Recognition of SGR_2883 by a minibinder

A phenylalanine carried on a helix marks the binding site of the UPF0336 protein SGR_2883 from Streptomyces griseus subsp. griseus. It shares the site with a strand whose backbone is open to pairing, another helix and several loops. The binder is a minibinder of 91 residues.

Target sequence: MALDQSFVGRTYPPTPAYEVGREKIREFAEAVGDTHPAYVDAEAARALGHADVIAPPTFVFSITYRAAGEVVRDPQLGLDYSRVVHGDQKFSYVRPVRAGDRLTVTSTIEAVKSLAGNDIVDIRGDVHDETGELVVTALTKLVARAAEEA

Starting binder sequence: GRKRVEAVEDDEDDEDEDADEETRPRMVLELDDDGRLTIDVRPGPISKRRMAKYRAKLKALGFNDEEIAILILALRAVLLLSPLVKEWLSR

Structure prediction before any mutation:
């Protein structure tokens, strides 16, 4: 099924706030082997000009990807979420995520395309802190693959 | 000025099947004069060894297998191009 171009620009309510915990940052950094001292040592982070430990740039991915997943589950799109795969991913950081941030994601459909029975949705996730300041923008390309004809 | 780097080396210390260059992950990092860091990733095949390395730890943190596969690709961009990330973290 072809996605209607009228979906472009559709904006979804912000996600519930996610509070960034210092220990979650440490656990994530260790799990992925990204061991910059500013992720685990507040004095190291302060030496670089940050108020507290900061998160690795990959840390917010699950928040932005899960928000994009909710977009493709919009029943009006008619996509079979079980057949969705991740294409390109882009992050544009205004600043690092910090321990203590309370983050929301506001998702907007940037583009839709249907090609050979596959539906392609480009989703912008704008991540704001509790003051409304933009922290990072995620561009997530998701591809809903055509079902096998049987 | 603006700094832009692309990862030209795929990692493969692994026993992976060879992939041709058109299917390799593309990883680009850019740091502009305003201090904005951009990370741009094109996913590709991930070896079973690399998946296994991260899977247990990331599942313990609540990630599912699909999220882990995509995260590993973004992680490779950050680790391979870490000098630019370190510059960004320094202001």
């Amino acid at each position: 099924m072809a996605l209607d171009q009228s979906f472009v620009g559709r904006t979804y309510p912000p996600t519930p706030a996610y509070e960034v915990g210092r220990e979650k940052i440490r656990e994530f950094a260790e799990a992925v082997g990204d061991t910059h001292p500013a992720y685990v040592d507040a004095e190291a982070a302060r030496a670089l000009g940050h108020a507290d430990v900061i998160a690795p740039p990959t840390f917010v991915f699950s928040i932005t990807y899960r928000a994009a997943g909710e977009v493709v589950r919009d029943p009006q799109l008619g996509l079979d979420y079980s057949r969705v795969v991740h294409g390109d991913q882009k992050f544009s950081y205004v600043r690092p995520v910090r321990a203590g941030d309370r983050l929301t994601v506001t998702s907007t459909i940037e583009a839709v395309k249907s090609l050979a029975g596959n539906d392609i949705v480009d989703i912008r996730g704008d991540v704001h802190d509790e003051t409304g300041e933009l922290v990072v923008t995620a561009l997530t390309k998701l591809v809903a693959r055509a079902a096998e004809e049987a | 000025g603006r700094k832009r780097v692309e990862a030209v080396e795929d990692d493969e210390d692994d026993e992976d099947e060879d992939a041709d260059e058109e299917t390799r992950p593309r990883m680009v990092l850019e740091l502009d004069d305003d201090g904005r860091l951009t990370i741009d990733v094109r996913p590709g095949p991930i070896s079973k060894r690399r998946m296994a390395k991260y899977r247990a730890k990331l599942k313990a943190l609540g990630f599912n297998d699909e999220e882990i596969a995509i995260l590993i690709l973004a992680l490779r961009a950050v680790l391979l191009l870490s000098p630019l990330v370190k510059e960004w973290l320094s202001r």

However plausible they seem, the structures and binding effects described here are all computed, and none is measured.

At the start, binder residues L37, I39 and V41, on strand 2, make backbone hydrogen bonds with target Y93, F91 and Q89. Binder helix 3 lays I70 and L71 against the phenylalanine, target F61. Helix 2 rests on target F28, A31 and V32, while helix 4 reaches target H36, Y39 and P96. Each trial edits the best design so far, called the working design, and is compared with it.

Trial 1. R36V/W88M/R91I is computed to be unfavorable. Beforehand, binder R36 lies against target S92, W88 on helix 4 covers target Y93, R95 and P96, and the terminal R91 has no lasting partner. The edited binder cannot be placed reliably, so its contacts are unknown. Losing the broad ring at position 88 is a plausible cost, but the three edits cannot be separated. The starting sequence remains the working design.

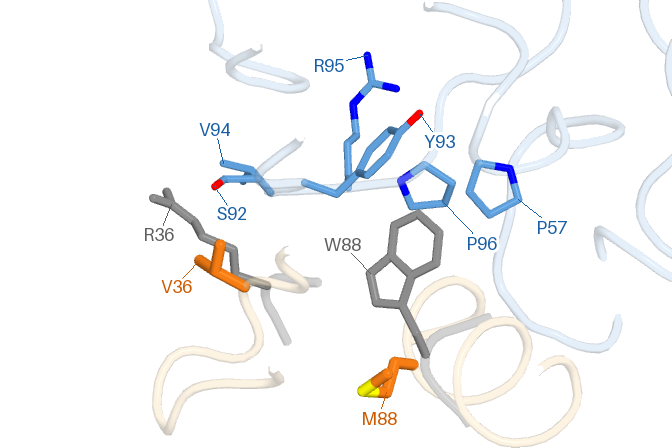
Binder edits W88M and R36V near target S92, Y93, R95 and P96, with old side chains in gray, new ones in orange and target residues in blue. Dashes in these pictures mark polar contacts in a single prediction; the description keeps to bonds found in a majority of the models.

Trial 2. The single edit L37D is computed to be strongly unfavorable. Binder L37 pairs its backbone with target Y93, and with aspartate there the complex has no dependable geometry. Aspartate is a poor strand former and is costly to shield from water, so it may disturb the pairing, the binder's own fold or both. Leucine stays.

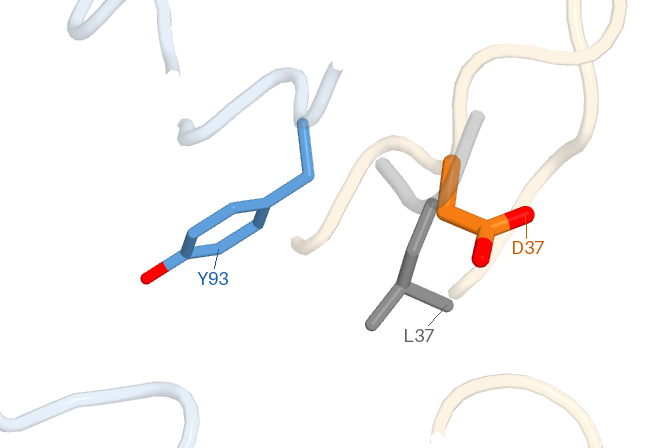
Binder edit L37D beside target Y93.

Trial 3. I70F is computed to be favorable. On binder helix 3, isoleucine touches target F61 and H86. Phenylalanine keeps both and extends to target Q89, while binder R36 gains a contact with target V94. The larger, flat side chain probably fills the space between the target's helix and strand more completely, and it suits the aromatic neighbors there. The edit enters the working design.

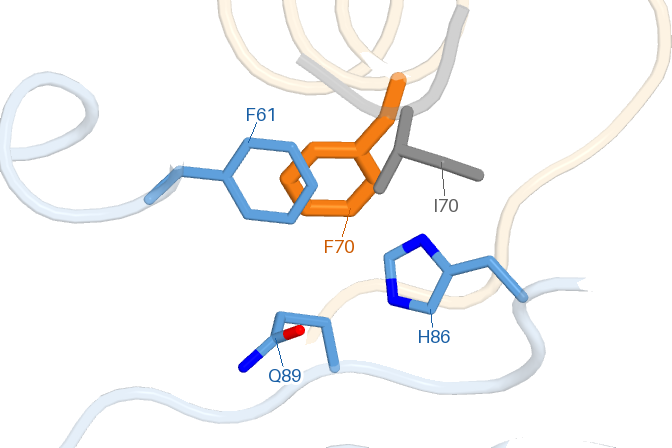
Binder edit I70F among target F61, H86 and Q89.

Trial 4. Together, Y54M/F63S/F70Y are computed to be strongly unfavorable. In the working design, Y54 on helix 2 meets target V32, loop residue F63 meets target F28 and S62, and F70 meets target F61, H86 and Q89. No trustworthy arrangement emerges after the edits. Removing two rings and adding a hydroxyl to a third may weaken nonpolar packing in several places, though no one edit can be blamed. The set is discarded.

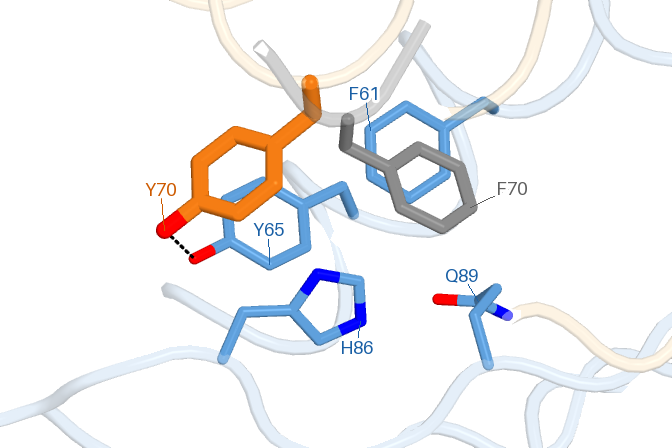
Binder edit F70Y with target F61, Y65, H86 and Q89.

Trial 5. I39K/G62E/E67W is also computed to be unfavorable by a wide margin. Binder I39 touches target P57 and pairs with target F91. The backbone of binder G62, in a loop, hydrogen bonds to target R66, while E67 on helix 3 forms a salt bridge with that arginine and leans on target F61 and Y65. The variant's placement is too uncertain to describe. A charge beside the proline, the loss of a flexible glycine and the removal of the salt bridge are all possible causes. None of the edits is kept.

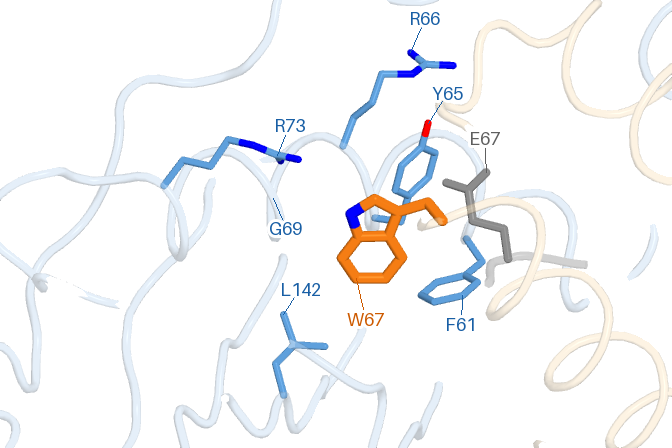
Binder edit E67W and its target surroundings, including F61, Y65 and R66.

Trial 6. The effect of L75H is computed to be favorable. Leucine at this helix 3 position touches target V32 and D34 but offers the aspartate no polar partner. Histidine retains those contacts, reaches target T58, and hydrogen bonds to both D34 and T58. Elsewhere, binder L37 gains target P57 and binder L58 gains target A31. A ring that can both pack and hydrogen bond appears to match this partly polar patch, and H75 is carried forward.

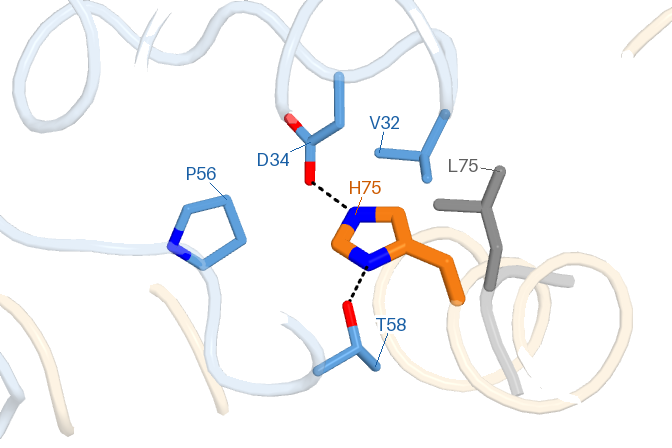
Binder edit L75H among target V32, D34, P56 and T58.

Trial 7. F70Y/K86V is computed to be unfavorable. Binder F70 by now touches target F91 as well as F61, H86 and Q89, and tyrosine loses the F91 contact. On helix 4, V86 keeps the lysine's contact with target H36 and adds target Y39. Other gains include a hydrogen bond from binder S82 to target D34, but binder L37 and I39 lose packing against target P57 and F91, and binder E66 loses a hydrogen bond to the backbone of target H86. The added hydroxyl may fit poorly beside the target strand, although it is never tested alone. Both edits are dropped.

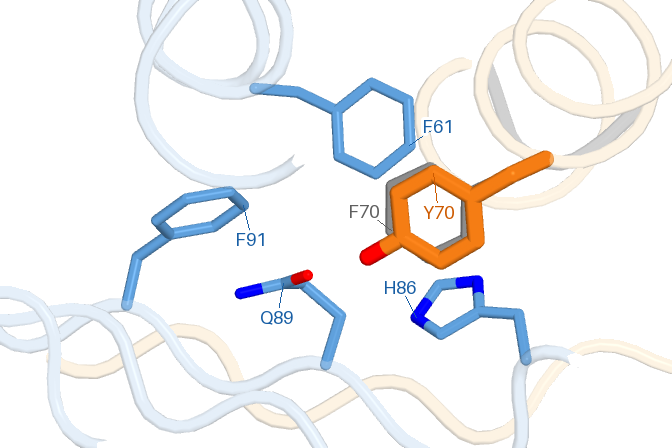
Binder edit F70Y with target F61, H86, Q89 and F91.

Trial 8. The pair F70V/S90F is computed to be unfavorable. Valine at binder position 70 still meets target F61, H86 and Q89 but falls short of F91. On helix 4, F90 settles against target L48, which serine only grazes. One reading is that added packing at the rim fails to repay a smaller side chain at the center. The working design is unchanged.

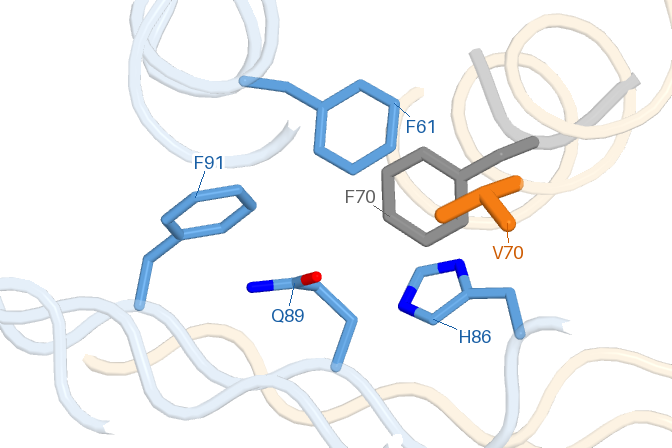
Binder edit F70V facing target F61, H86, Q89 and F91.

Trial 9. W88F/L89Y, on helix 4, is computed to be favorable. Binder W88 touches target P57, Y93 and P96, whereas F88 lies along target Y93, V94, R95 and P96. Binder Y89 keeps the leucine's packing against target Y39 and I54 and its backbone hydrogen bond to target H50, gives up target H36, and adds a hydrogen bond to Y39. Binder L37, I39 and G62 lose contacts with target P57, F91 and R66, respectively. The new hydrogen bond and the repositioned ring may outweigh these losses, but their shares are unknown. Both edits are retained.

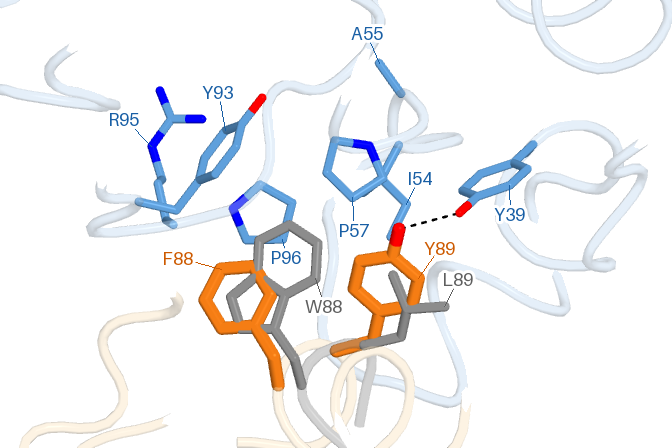
Binder edits L89Y and W88F near target Y39, I54, P57, Y93, R95 and P96.

Trial 10. Y54H is computed to be roughly neutral. Both side chains rest on target V32 from binder helix 2, and histidine adds a hydrogen bond to the backbone of target A31. A new hydrogen bond need not be a net gain, since its partners must first give up water, and that may be the case here. The working design keeps Y54.

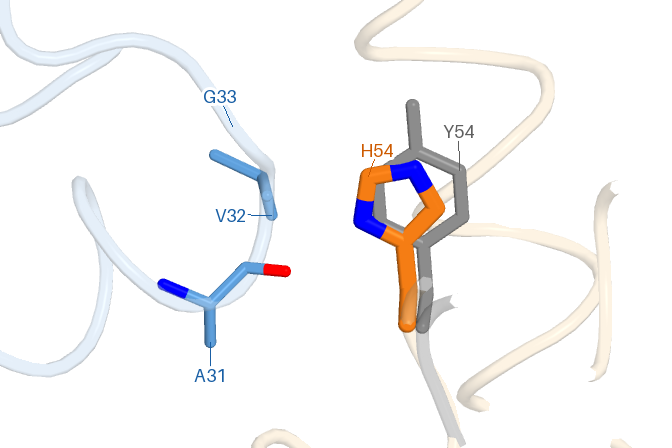
Binder edit Y54H beside target A31, V32 and G33.

Trial 11. The combination V41M/F70S/Y89L is computed to be unfavorable. Binder M41 preserves the strand pairing with target Q89 and adds packing on Q89 and F91. Binder S70 touches target F61 and hydrogen bonds to target H86, but no longer reaches Q89 or F91. Binder L89 gains target H36 and P96 while forfeiting the hydrogen bond to target Y39. Salt bridges appear from binder R42 and E67 to target D88 and R66, and binder E66 loses its bond to the target H86 backbone. The losses at positions 70 and 89 plausibly exceed the gains, and the set is not adopted.

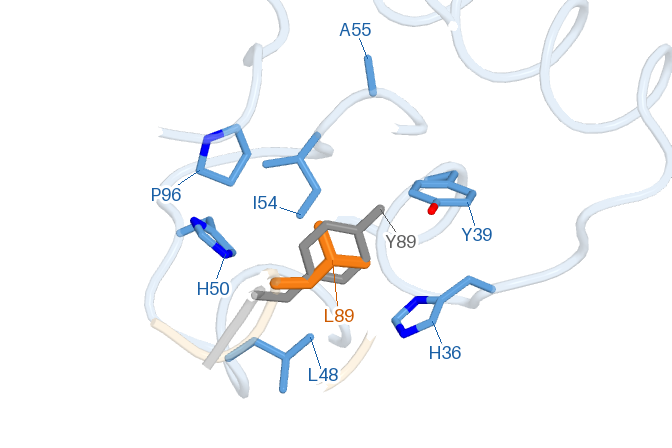
Binder edit Y89L among target H36, Y39, H50, I54 and P96.

Trial 12. On its own, L37A is computed to be strongly unfavorable. The backbone hydrogen bond to target Y93 survives, and binder G62 and Y89 even gain contacts with target R66 and P57. The contacts do not account for the result. Since alanine and aspartate both fare badly, leucine's nonpolar bulk may support strand 2 or its packing within the binder. L37 remains.

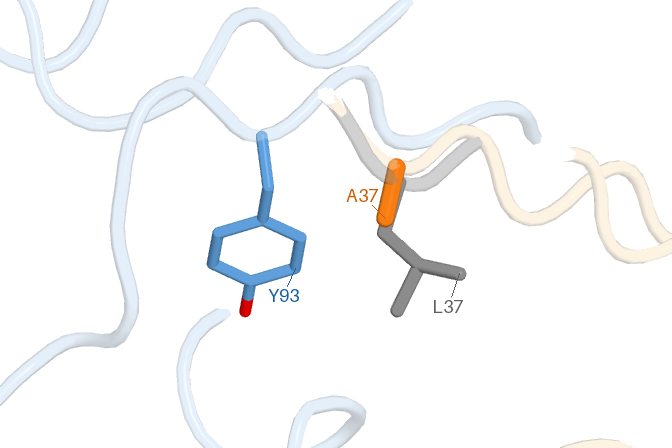
Binder edit L37A opposite target Y93.

Trial 13. I39L/L79M is computed to make little difference. Binder L39 maintains the backbone pairing with target F91 but lacks the isoleucine's contact with target P57. On helix 3, M79 rests against target D34 just as leucine does. These exchanges between similar nonpolar side chains seem to be tolerated, and the working design stays as it is.

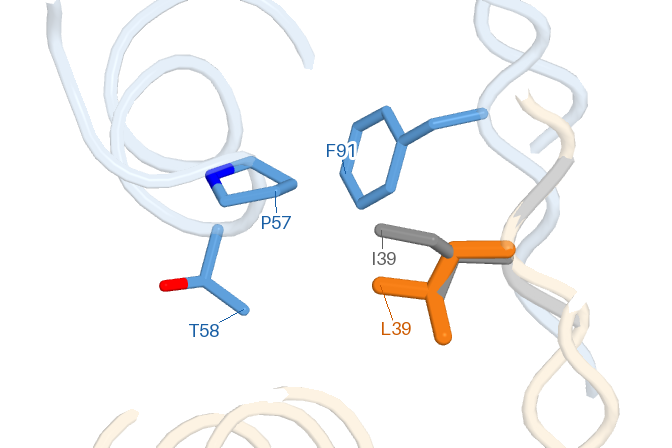
Binder edit I39L near target P57, T58 and F91.

Trial 14. I39L/I46V/R76S is computed to be favorable. Binder L39 again keeps the pairing with target F91 and loses target P57. Neither loop position 46 nor helix 3 position 76 has a persistent target contact, before or after. Binder K57, however, gains packing and a salt bridge with target E30. The contacts at the edited positions do not explain the gain, which may come indirectly from a shift in how the binder's helices sit. All three edits join the working design.

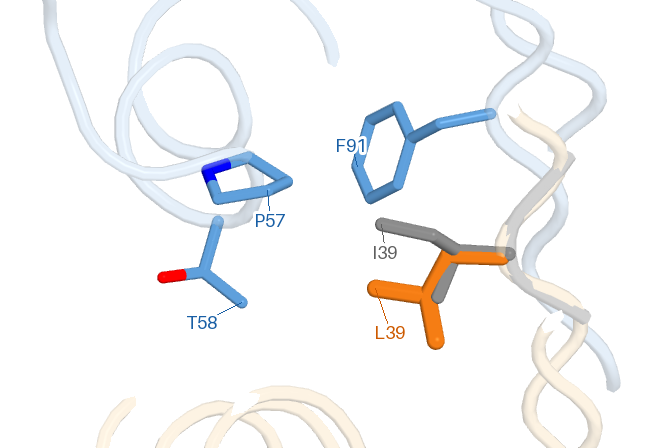
Binder edit I39L with target P57, T58 and F91.

Trial 15. L37N/D40T, on strand 2, is computed to be strongly unfavorable. Binder N37 still pairs with target Y93 but loses the contact with target P57 that leucine makes in this working design. Binder D40 lies against target K90, whereas T40 only brushes target Q89 and K90. New contacts form, including a hydrogen bond from binder D32 to target S92, but binder L61 leaves target F28, and binder H75 loses target P56 and its hydrogen bond to target D34. The earlier single edits make the loss of L37 the likelier cause, without excluding D40T. Neither edit is kept.

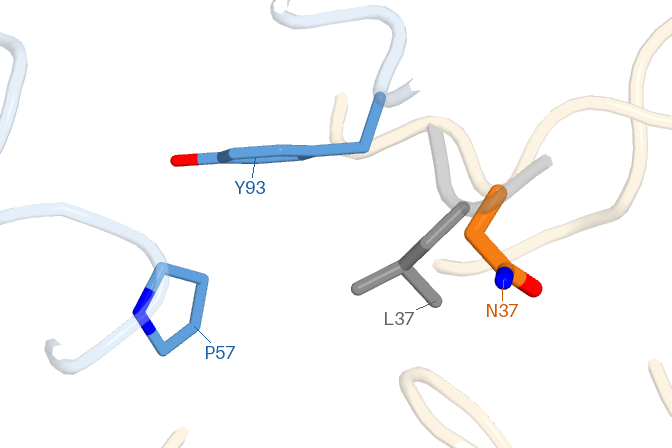
Binder edit L37N beside target P57 and Y93.

Trial 16. The set V41S/P43L/F70A is computed to be highly unfavorable. Binder S41 retains the backbone bond to target Q89. In the following loop, P43 touches only target G87, while L43 contacts target H86, G87 and D88 and forms a backbone hydrogen bond with G87. Binder A70 keeps target F61 but loses H86, Q89 and F91, and binder K57 no longer packs against target E30. Emptying the space held by the phenyl ring probably costs more than the longer pairing returns, though serine may also weaken the strand. The edits are discarded.

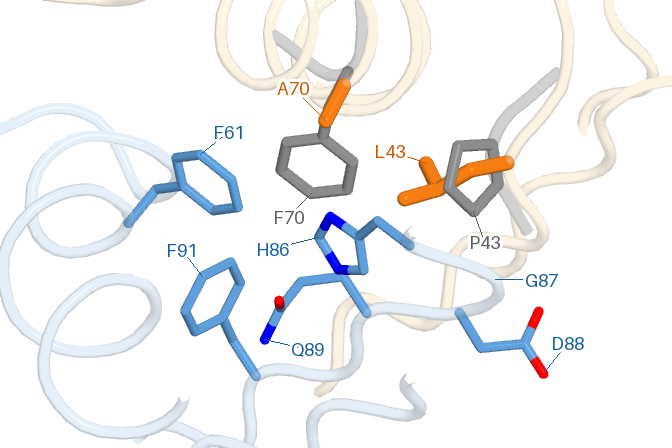
Binder edits P43L and F70A with target F61, H86, G87, D88, Q89 and F91.

The best design overall is the one from trial 14, which carries I39L/I46V/I70F/L75H/R76S/W88F/L89Y. It is computed to be far more favorable than the start, and its interface is predicted with confidence.

Final binder sequence: GRKRVEAVEDDEDDEDEDADEETRPRMVLELDDDGRLTLDVRPGPVSKRRMAKYRAKLKALGFNDEEIAFLILAHSAVLLLSPLVKEFYSR

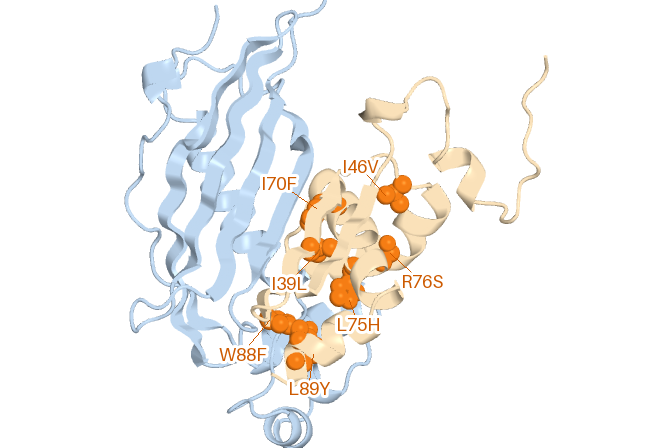
The whole final complex, with the target in pale blue, the binder in pale orange and the side chains that differ from the start as orange spheres.

The predictions favor a binder that pairs a strand with target Q89, F91 and Y93 and keeps nonpolar side chains at binder positions 37, 39 and 41. Position 37 prefers leucine to every small or polar replacement tried, even when the backbone bond persists, while position 39 accepts isoleucine or leucine. On helix 3, the predictions favor phenylalanine at position 70, spanning target F61, H86, Q89 and F91, and histidine at position 75, hydrogen bonding to target D34 and T58. On helix 4 they favor F88 and Y89 as a pair, the first lying along target Y93 to P96 and the second bonding to target Y39. Binder helix 2 and F63 complete the interface around target F28, A31 and V32, with either tyrosine or histidine serving at position 54.

The clearest thing to avoid is a small or polar residue at binder position 37. Every combination that shrinks F70 or gives it a hydroxyl is also computed to be unfavorable, although each includes other edits. Added contacts at the rim are not predicted to rescue a design that gives up these side chains.